Student: The target is the bacterial RNA-binding protein Hfq: MQDPFLNTLRREKVPVTVFLVNGIKLQGVITSFDNYCLLLKNSVTQLVFKHAISTVMPSRNIHTGDEHHRDERPAPRSESSAPKDKE

The starting binder is a nanobody, numbered sequentially along its chain: QVQLQESGGGLVQAGGSLRLSCTTSGLTLSDYVLSWFRQAPGEEREFVGAILRSGRSTDYADSVKGRFTISRDNAKNTFYLQMNSLKTEDTAVYYCAAARPSGVLNVDEMPYWGQGTQVTVSS

Predicted starting complex, target first:
């Protein structure tokens, strides 16, 4: 998986709205994707070419913390990076 | 002219395995999303699974997850459905289909389809 945002949406089965560049919007759950396209499932499965997509909007807040979040400075796997202050 | 042809269907006992092939011509297979469908008598056509252009991005119907695997061999213009742990419920005509991503497409309305190959699973 190359896109941590899309991978989180797929993995957690988050309902999304996909806004297309032509003004159409689609709704569903992303079941698979690659560099070129994604599969969006609702009552049917739709193949969506990424070049046609303007925005992918999740229906709820998601956390993509470890994949590409820049303020954590490396992966949180680092022993000192558990900065949760839980004692 | 794009053509798809399934092969490898036949009679197999429950619990067995079978590999279907879809040989394609008239297309550059690496540009295509590839899928398998099946239809039992008196039933609607059922999505079995798809493999995207990257070859590692797949999706499967719940009824076949863990038992069926789609793969592609772009150099041979062929893609495959490996069917393991077959059940009598898997008896159907199996169809391959292909589309190049362009805009938005319902996968059950793919522009290119094979003729189908019969798979019969006996108990």
């Amino acid at each position: 998986m190359q896109d941590p945002f899309l991978n989180t949406l797929r993995r957690e089965k988050v309902p999304v709205t996909v806004f297309l560049v032509n003004g159409i919007k689609l709704q569903g759950v992303i079941t698979s994707f690659d560099n070129y396209c994604l599969l969006l499932k609702n009552s049917v499965t739709q193949l969506v070419f990424k070049h046609a997509i303007s925005t992918v909007m999740p229906s709820r807040n998601i956390h993509t913390g470890d994949e590409h979040h820049r303020d954590e400075r490396p992966a949180p796997r680092s022993e000192s990076s558990a900065p949760k202050d839980k004692e | 002219q794009v053509q798809l042809q399934e092969s490898g269907g036949g009679l197999v006992q429950a619990g067995g395995s079978l590999r279907l092939s879809c040989t394609t011509s008239g297309l550059t297979l690496s540009d295509y999303v590839l899928s398998w469908f099946r239809q039992a008598p008196g039933e609607e056509r059922e999505f079995v699974g798809a493999i995207l252009r990257s070859g590692r991005s797949t999706d499967y119907a719940d009824s076949v997850k863990g038992r069926f695997t789609i793969s592609r061999d772009n150099a041979k213009n062929t893609f495959y459905l490996q069917m393991n742990s077959l059940k009598t419920e898997d008896t159907a005509v199996y169809y391959c289909a292909a589309a190049r991503p362009s805009g938005v497409l319902n996968v059950d309305e793919m522009p290119y389809w094979g003729q189908g190959t019969q798979v019969t699973v006996s108990s």

Where do they meet?

Tutor: Mostly along Hfq's strands, at L20, L26, T31 to F33, C37, L39 and T45 to F49, with loop residues D34 and Y36 alongside. The nanobody's CDR2 loop covers the stretch from T31 to L39, while CDR3 makes backbone hydrogen bonds to Hfq's T45, L47 and F49. Every structure and binding verdict here comes from computation, and none from measurement.

Student: The first round pairs A50V in CDR2 with A99F in CDR3. These alanines only graze Hfq's L39 and L47, respectively. Sort the pair into one of three bins: stronger binder, weaker binder, or no change.

Tutor: A much weaker binder, by prediction. No reliable bound arrangement emerges. Larger side chains may crowd the bases of the loops, but neither mutation can be blamed individually.

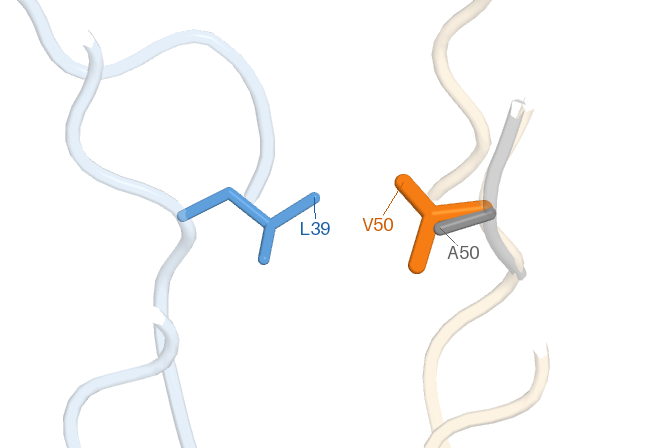
A50V near Hfq's L39, with the variant overlaid on the earlier pose, the old side chain gray, the new one orange and target residues blue. Each close-up shows one of several predicted models, with close polar atoms joined by dashes; only those that persist from model to model count as bonds in the text.

Student: P101 in CDR3 rests against Hfq's C37, L47 and F49. If P101Y were made, would you call the result stronger or weaker?

Tutor: Far weaker in the prediction, with no trustworthy docking. Tyrosine suits hydrophobic surfaces in general, but its ring is probably too large for this spot.

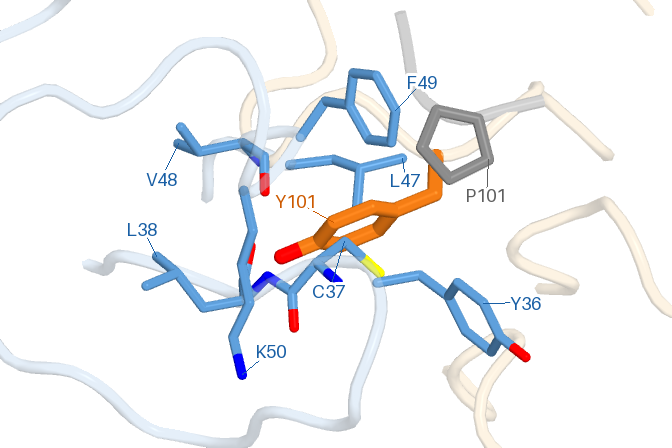
P101Y overlaid on the earlier pose, near Hfq's C37, L47 and F49.

Student: S57 in CDR2 hydrogen-bonds to the backbone of Hfq's F33. Any binding benefit from S57G?

Tutor: None. It's a predicted liability, and the placement becomes uncertain. Glycine has no hydroxyl to make that bond, and it may also loosen the loop.

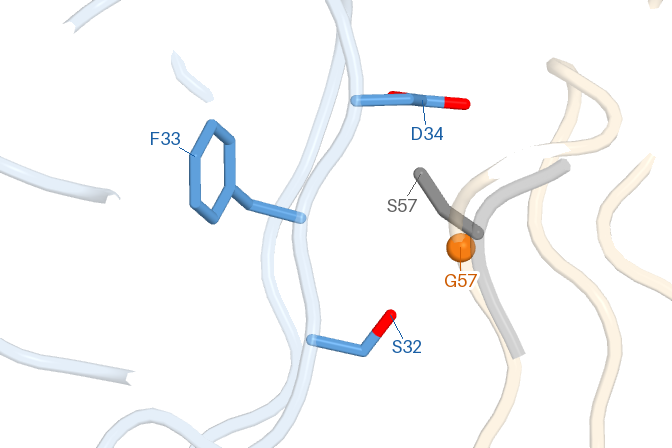
S57G beside Hfq's S32, F33 and D34.

Student: G103 in CDR3 shares a backbone hydrogen bond with Hfq's F49. Tell me whether G103R gains or loses affinity.

Tutor: It loses a great deal of predicted affinity, and no dependable complex appears. Glycine may allow a close approach or a backbone shape that arginine cannot manage.

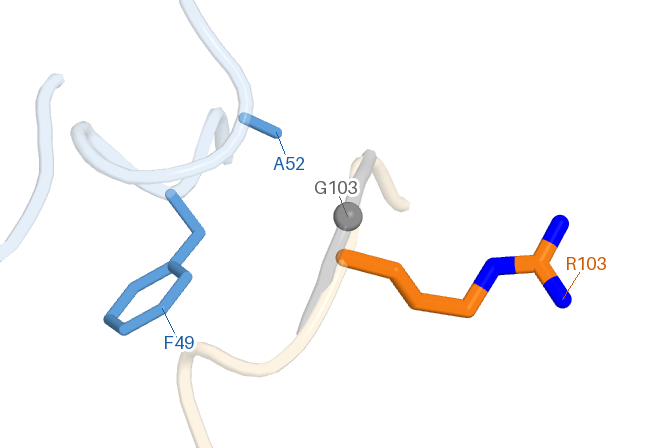
G103R near Hfq's F49 and A52.

Student: R53 in CDR2 lies against Hfq's Y36, with a backbone hydrogen bond to D34. Which bin for R53N: stronger, weaker or unchanged?

Tutor: Predicted to be much weaker, without a settled binding position. Asparagine is probably too short to cover the tyrosine ring, and it gives up a positive charge near the acidic D34. The starting design is still the baseline.

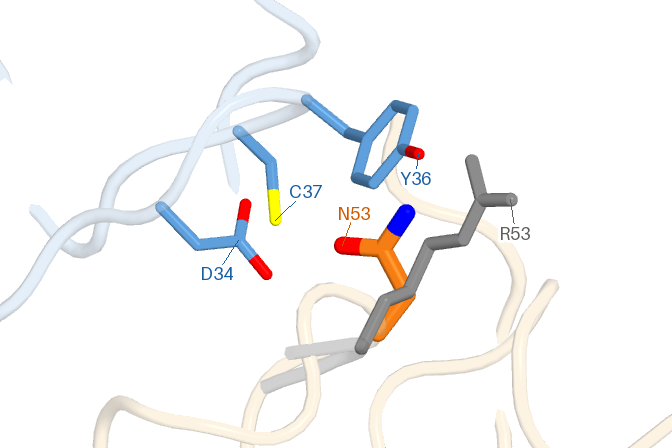
R53N overlaid on the earlier pose, near Hfq's D34, Y36 and C37.

Student: V107 in CDR3 touches Hfq's T45 and pairs with its backbone. Would you call V107I a stronger or weaker binder?

Tutor: Stronger, as modelled, so it becomes the baseline. I107 keeps both interactions, and the nanobody's L105 now nestles against Hfq's L47. Isoleucine retains the branching that favors strands, and its extra carbon plausibly helps the segment sit more snugly.

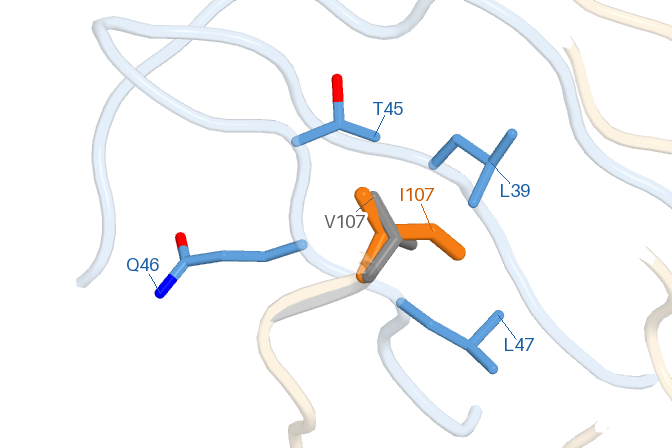
V107I with Hfq's L39, T45, Q46 and L47.

Student: In this baseline, the nanobody's P101 contacts Hfq's C37 and F49. Does P101G bring any binding benefit?

Tutor: Yes, a predicted benefit, and it joins V107I in the baseline. G101 merely brushes F49, so direct contact doesn't explain the gain. Removing proline's constraint may let CDR3 settle better along the target strand. Together with the tyrosine result, this suggests a position that prefers little bulk.

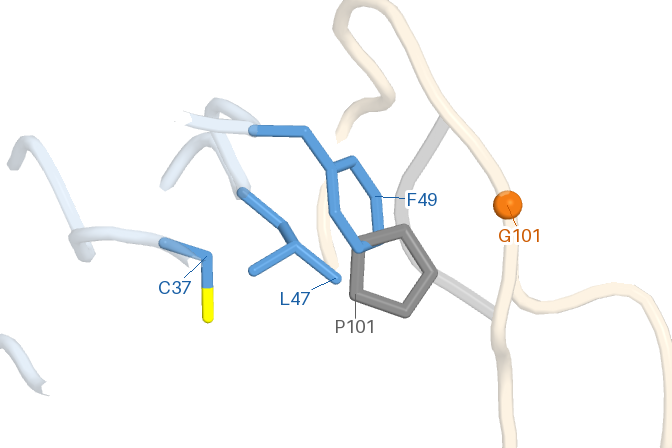
P101G near Hfq's C37, L47 and F49.

Student: L52 in CDR2 sits among Hfq's S32, F33, D34, C37 and L39. Does L52P gain or lose affinity?

Tutor: It loses heavily in the prediction, which finds no convincing way to dock it. Proline lacks leucine's reach into that patch, and its ring likely distorts the CDR2 backbone.

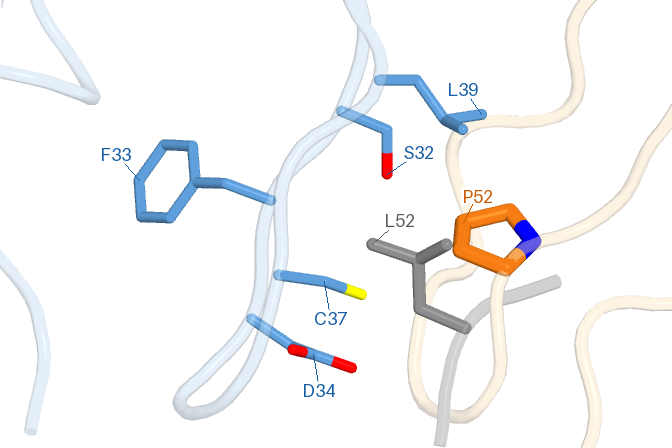
L52P among Hfq's S32, F33, D34, C37 and L39.

Student: T58 in CDR2 makes a backbone hydrogen bond to Hfq's S32. Sort T58H: stronger, weaker or no change.

Tutor: A weaker binder, by prediction. The bond survives, and the nanobody's D59 even picks up contact with S32, so the contacts don't account for the loss. Threonine's branched side chain may be better at holding this backbone extended.

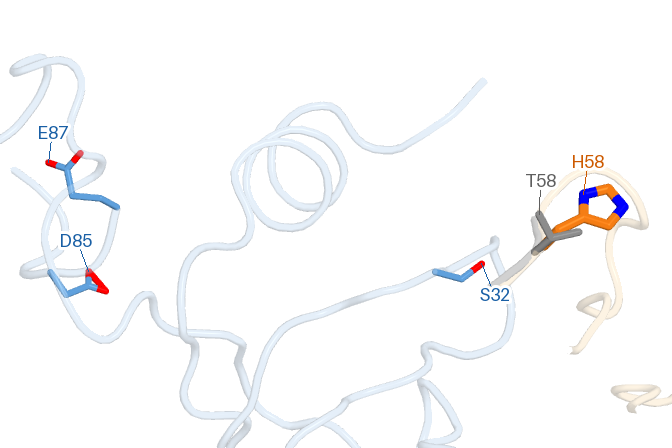
T58H with Hfq's S32, D85 and E87.

Student: S54 in CDR2 touches Hfq's D34 and bonds to it through the backbone. If S54R were made, would the result be stronger or weaker?

Tutor: Weaker, as computed. R54 keeps both interactions and reaches Hfq's Y36 too. A positive charge near aspartate looks attractive, but this turn may favor a small residue, and confining a long, flexible side chain has a cost.

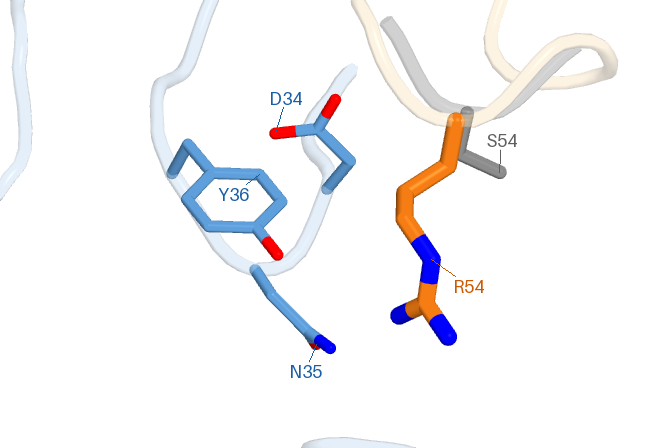
S54R beside Hfq's D34, N35 and Y36.

Student: Now L105M with N106K, both in CDR3. L105 lies against Hfq's L47 and pairs with its backbone, while N106 hydrogen-bonds to Hfq's Q46. Any benefit from the pair?

Tutor: Yes, binding is predicted to improve, and both mutations enter the baseline. M105 preserves the backbone bond and the packing, while K106 gives up the hydrogen bond and only skims T45 and Q46. Flexible methionine might fit L47 better, but the credit can't be divided. The bond to Q46 appears dispensable, at least in this combination.

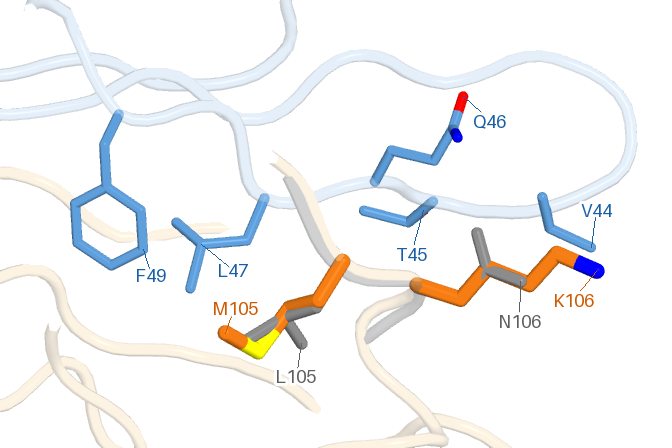
L105M and N106K along Hfq's V44 to L47 and F49.

Student: Take L52F with S57D in CDR2. L52 still covers Hfq's S32 to D34, C37 and L39, and S57 bonds to the F33 backbone. Is affinity gained or lost?

Tutor: Lost, by a wide predicted margin. F52 touches the same residues as leucine, but D57 finds no lasting partner. Aspartate can't donate a hydrogen bond as serine does, and Hfq's D34 may repel it. That fits the loss with S57G, though phenylalanine's bulk could contribute too.

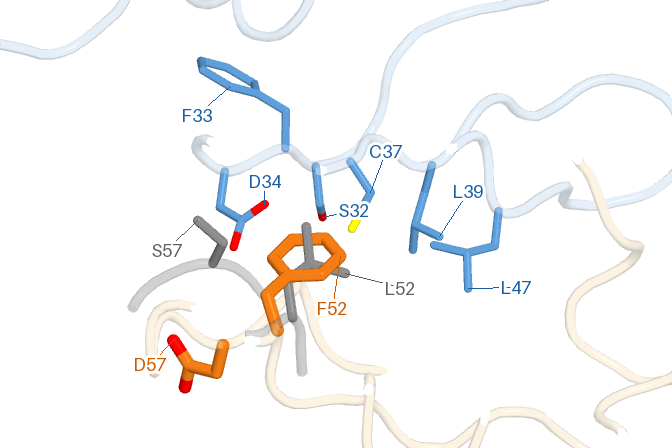
L52F and S57D near Hfq's S32, F33, D34, C37 and L39.

Student: Back to the nanobody's T58 and its backbone bond to Hfq's S32. Which bin does T58A fall into?

Tutor: The weaker one, according to the prediction. The bond persists, but the nanobody's D59 loses contact with Hfq's L39. Since a larger and a smaller replacement both fall short, threonine's shape probably helps position this stretch of CDR2.

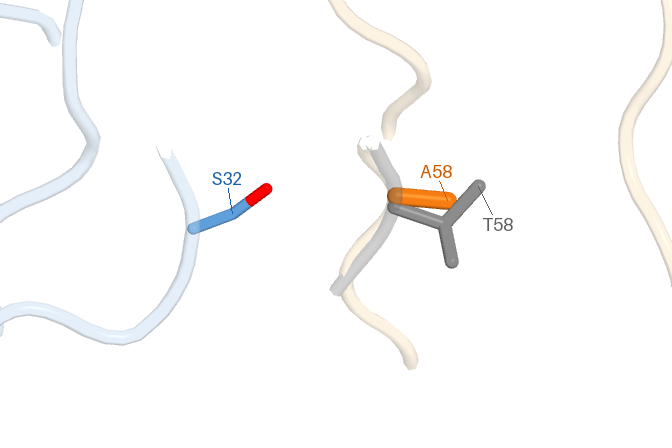
T58A beside Hfq's S32.

Student: D31 in the nanobody's CDR1 has no consistent contact with Hfq. Would you call D31E stronger or weaker?

Tutor: Neither; predicted binding is comparable to before, and the baseline keeps D31. Glutamate makes no stable contact either. Preserving the charge away from the interface presumably changes little.

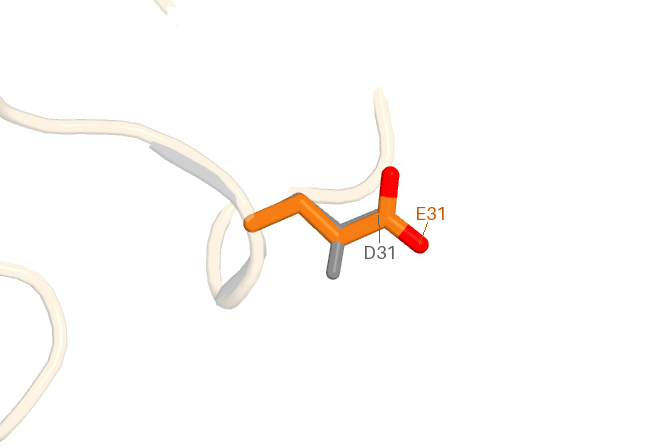
D31E, with no target residue close enough to be drawn.

Student: M110 in CDR3 makes only glancing contact with Hfq's L47. Any binding benefit from M110F?

Tutor: No predicted benefit, no harm, so M110 stays. The ring settles against L47, and the nanobody's I107 gains contact with Hfq's L39. There seems to be room for an aromatic here, but the added contacts bring no clear reward.

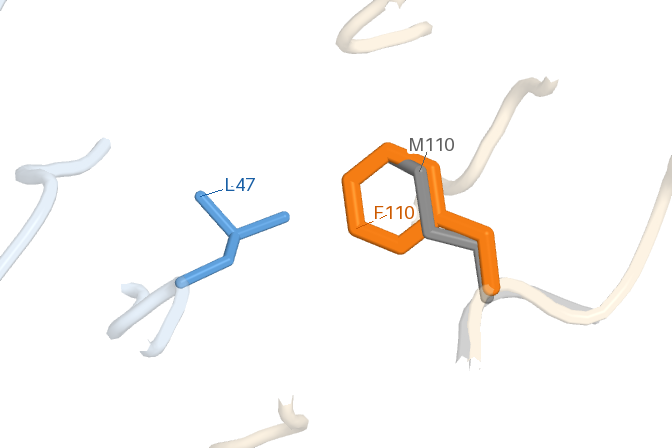
M110F beside Hfq's L47.

Student: S54R comes up again, now with M105 and K106 in place. The nanobody's S54 still has its contact and backbone bond with Hfq's D34. Does the variant gain or lose affinity?

Tutor: It loses predicted affinity again. Arginine once more holds on to D34 and adds Y36. The same result on two baselines suggests a local preference for serine, though the contacts don't reveal why.

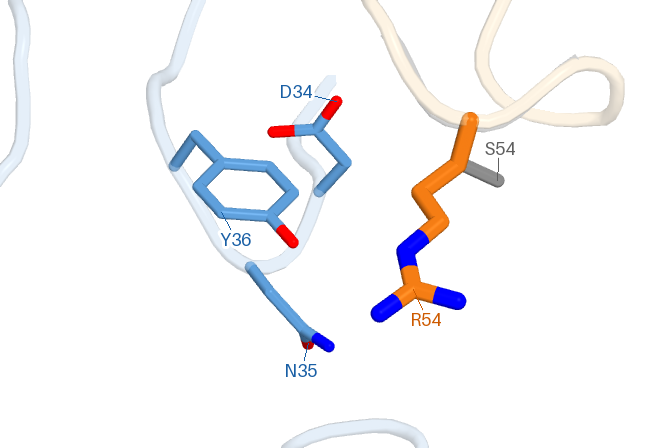
S54R on the updated baseline, near Hfq's D34, N35 and Y36.

Student: G103R also returns, in a CDR3 that now carries G101, M105, K106 and I107. G103 still pairs with the backbone of Hfq's F49. Stronger, weaker or no change?

Tutor: Much weaker, as modelled. This time the backbone bond to F49 is visible, so keeping it is evidently not enough. Crowding or backbone strain remains the likely cost of replacing glycine with arginine.

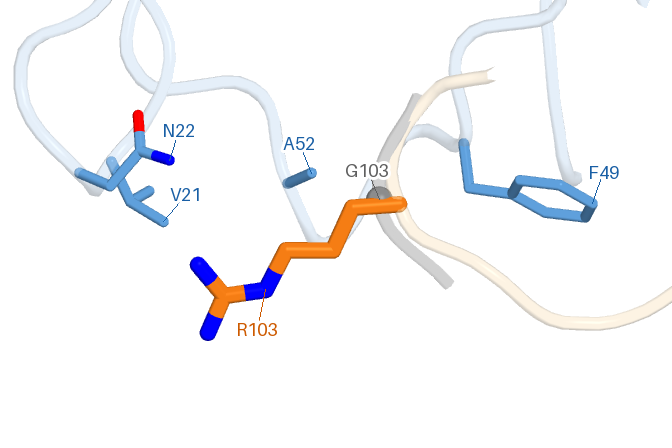
G103R with Hfq's V21, N22, F49 and A52.

Student: Consider S54N in CDR2 with I107S in CDR3. S54 touches Hfq's D34 and I107 touches its T45, each with a backbone hydrogen bond. Would the result be stronger or weaker?

Tutor: Far weaker by prediction, with no credible bound structure. Serine removes the branched hydrophobic side chain at 107, while asparagine enlarges position 54. Either could hurt, and this round can't separate them.

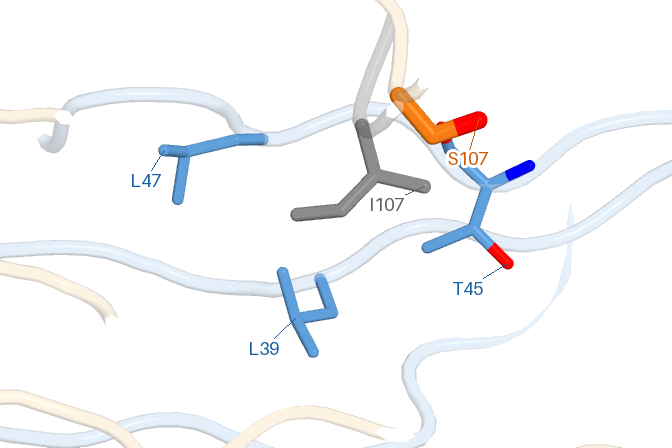
I107S near Hfq's L39, T45 and L47.

Student: Which design comes out best overall?

Tutor: The one carrying P101G, L105M, N106K and V107I, all in CDR3. It is predicted to bind far better than the start, with moderate confidence in the modelled interface.

Its sequence is: QVQLQESGGGLVQAGGSLRLSCTTSGLTLSDYVLSWFRQAPGEEREFVGAILRSGRSTDYADSVKGRFTISRDNAKNTFYLQMNSLKTEDTAVYYCAAARGSGVMKIDEMPYWGQGTQVTVSS

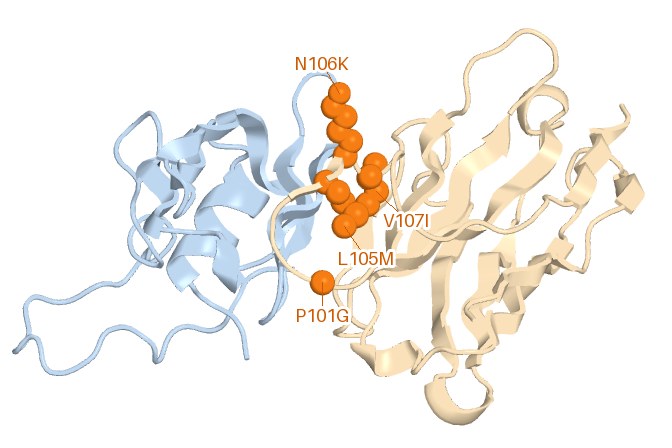
The final complex, with Hfq pale blue, the nanobody pale orange and the side chains that differ from the start as orange spheres.

Student: So what does Hfq want from a binder?

Tutor: The predictions favor a CDR3 that runs along Hfq's strand, with G103, M105 and I107 bonded to the backbone of the target's F49, L47 and T45. They favor glycine at binder positions 101 and 103, a branched hydrophobic residue at 107, and methionine at 105 paired with lysine at 106. The nanobody's V104 contacts Hfq's L20, L26, Q46 and V48, and its V33 contacts L47, though neither is varied here.

In CDR2, they favor the original set: leucine at 52 over Hfq's C37 and L39, arginine at 53 against Y36, a small serine at 54 beside D34, serine's hydroxyl at 57 for the F33 backbone, and threonine at 58 beside S32. The nanobody's D59, also unvaried, hydrogen-bonds to Hfq's T31.

They argue against bulky residues at binder positions 54, 101 and 103, proline at 52, and enlarging 50 and 99 together. Above all, they favor a backbone that fits Hfq's strands, since extra side-chain contacts alone do not reliably improve predicted binding.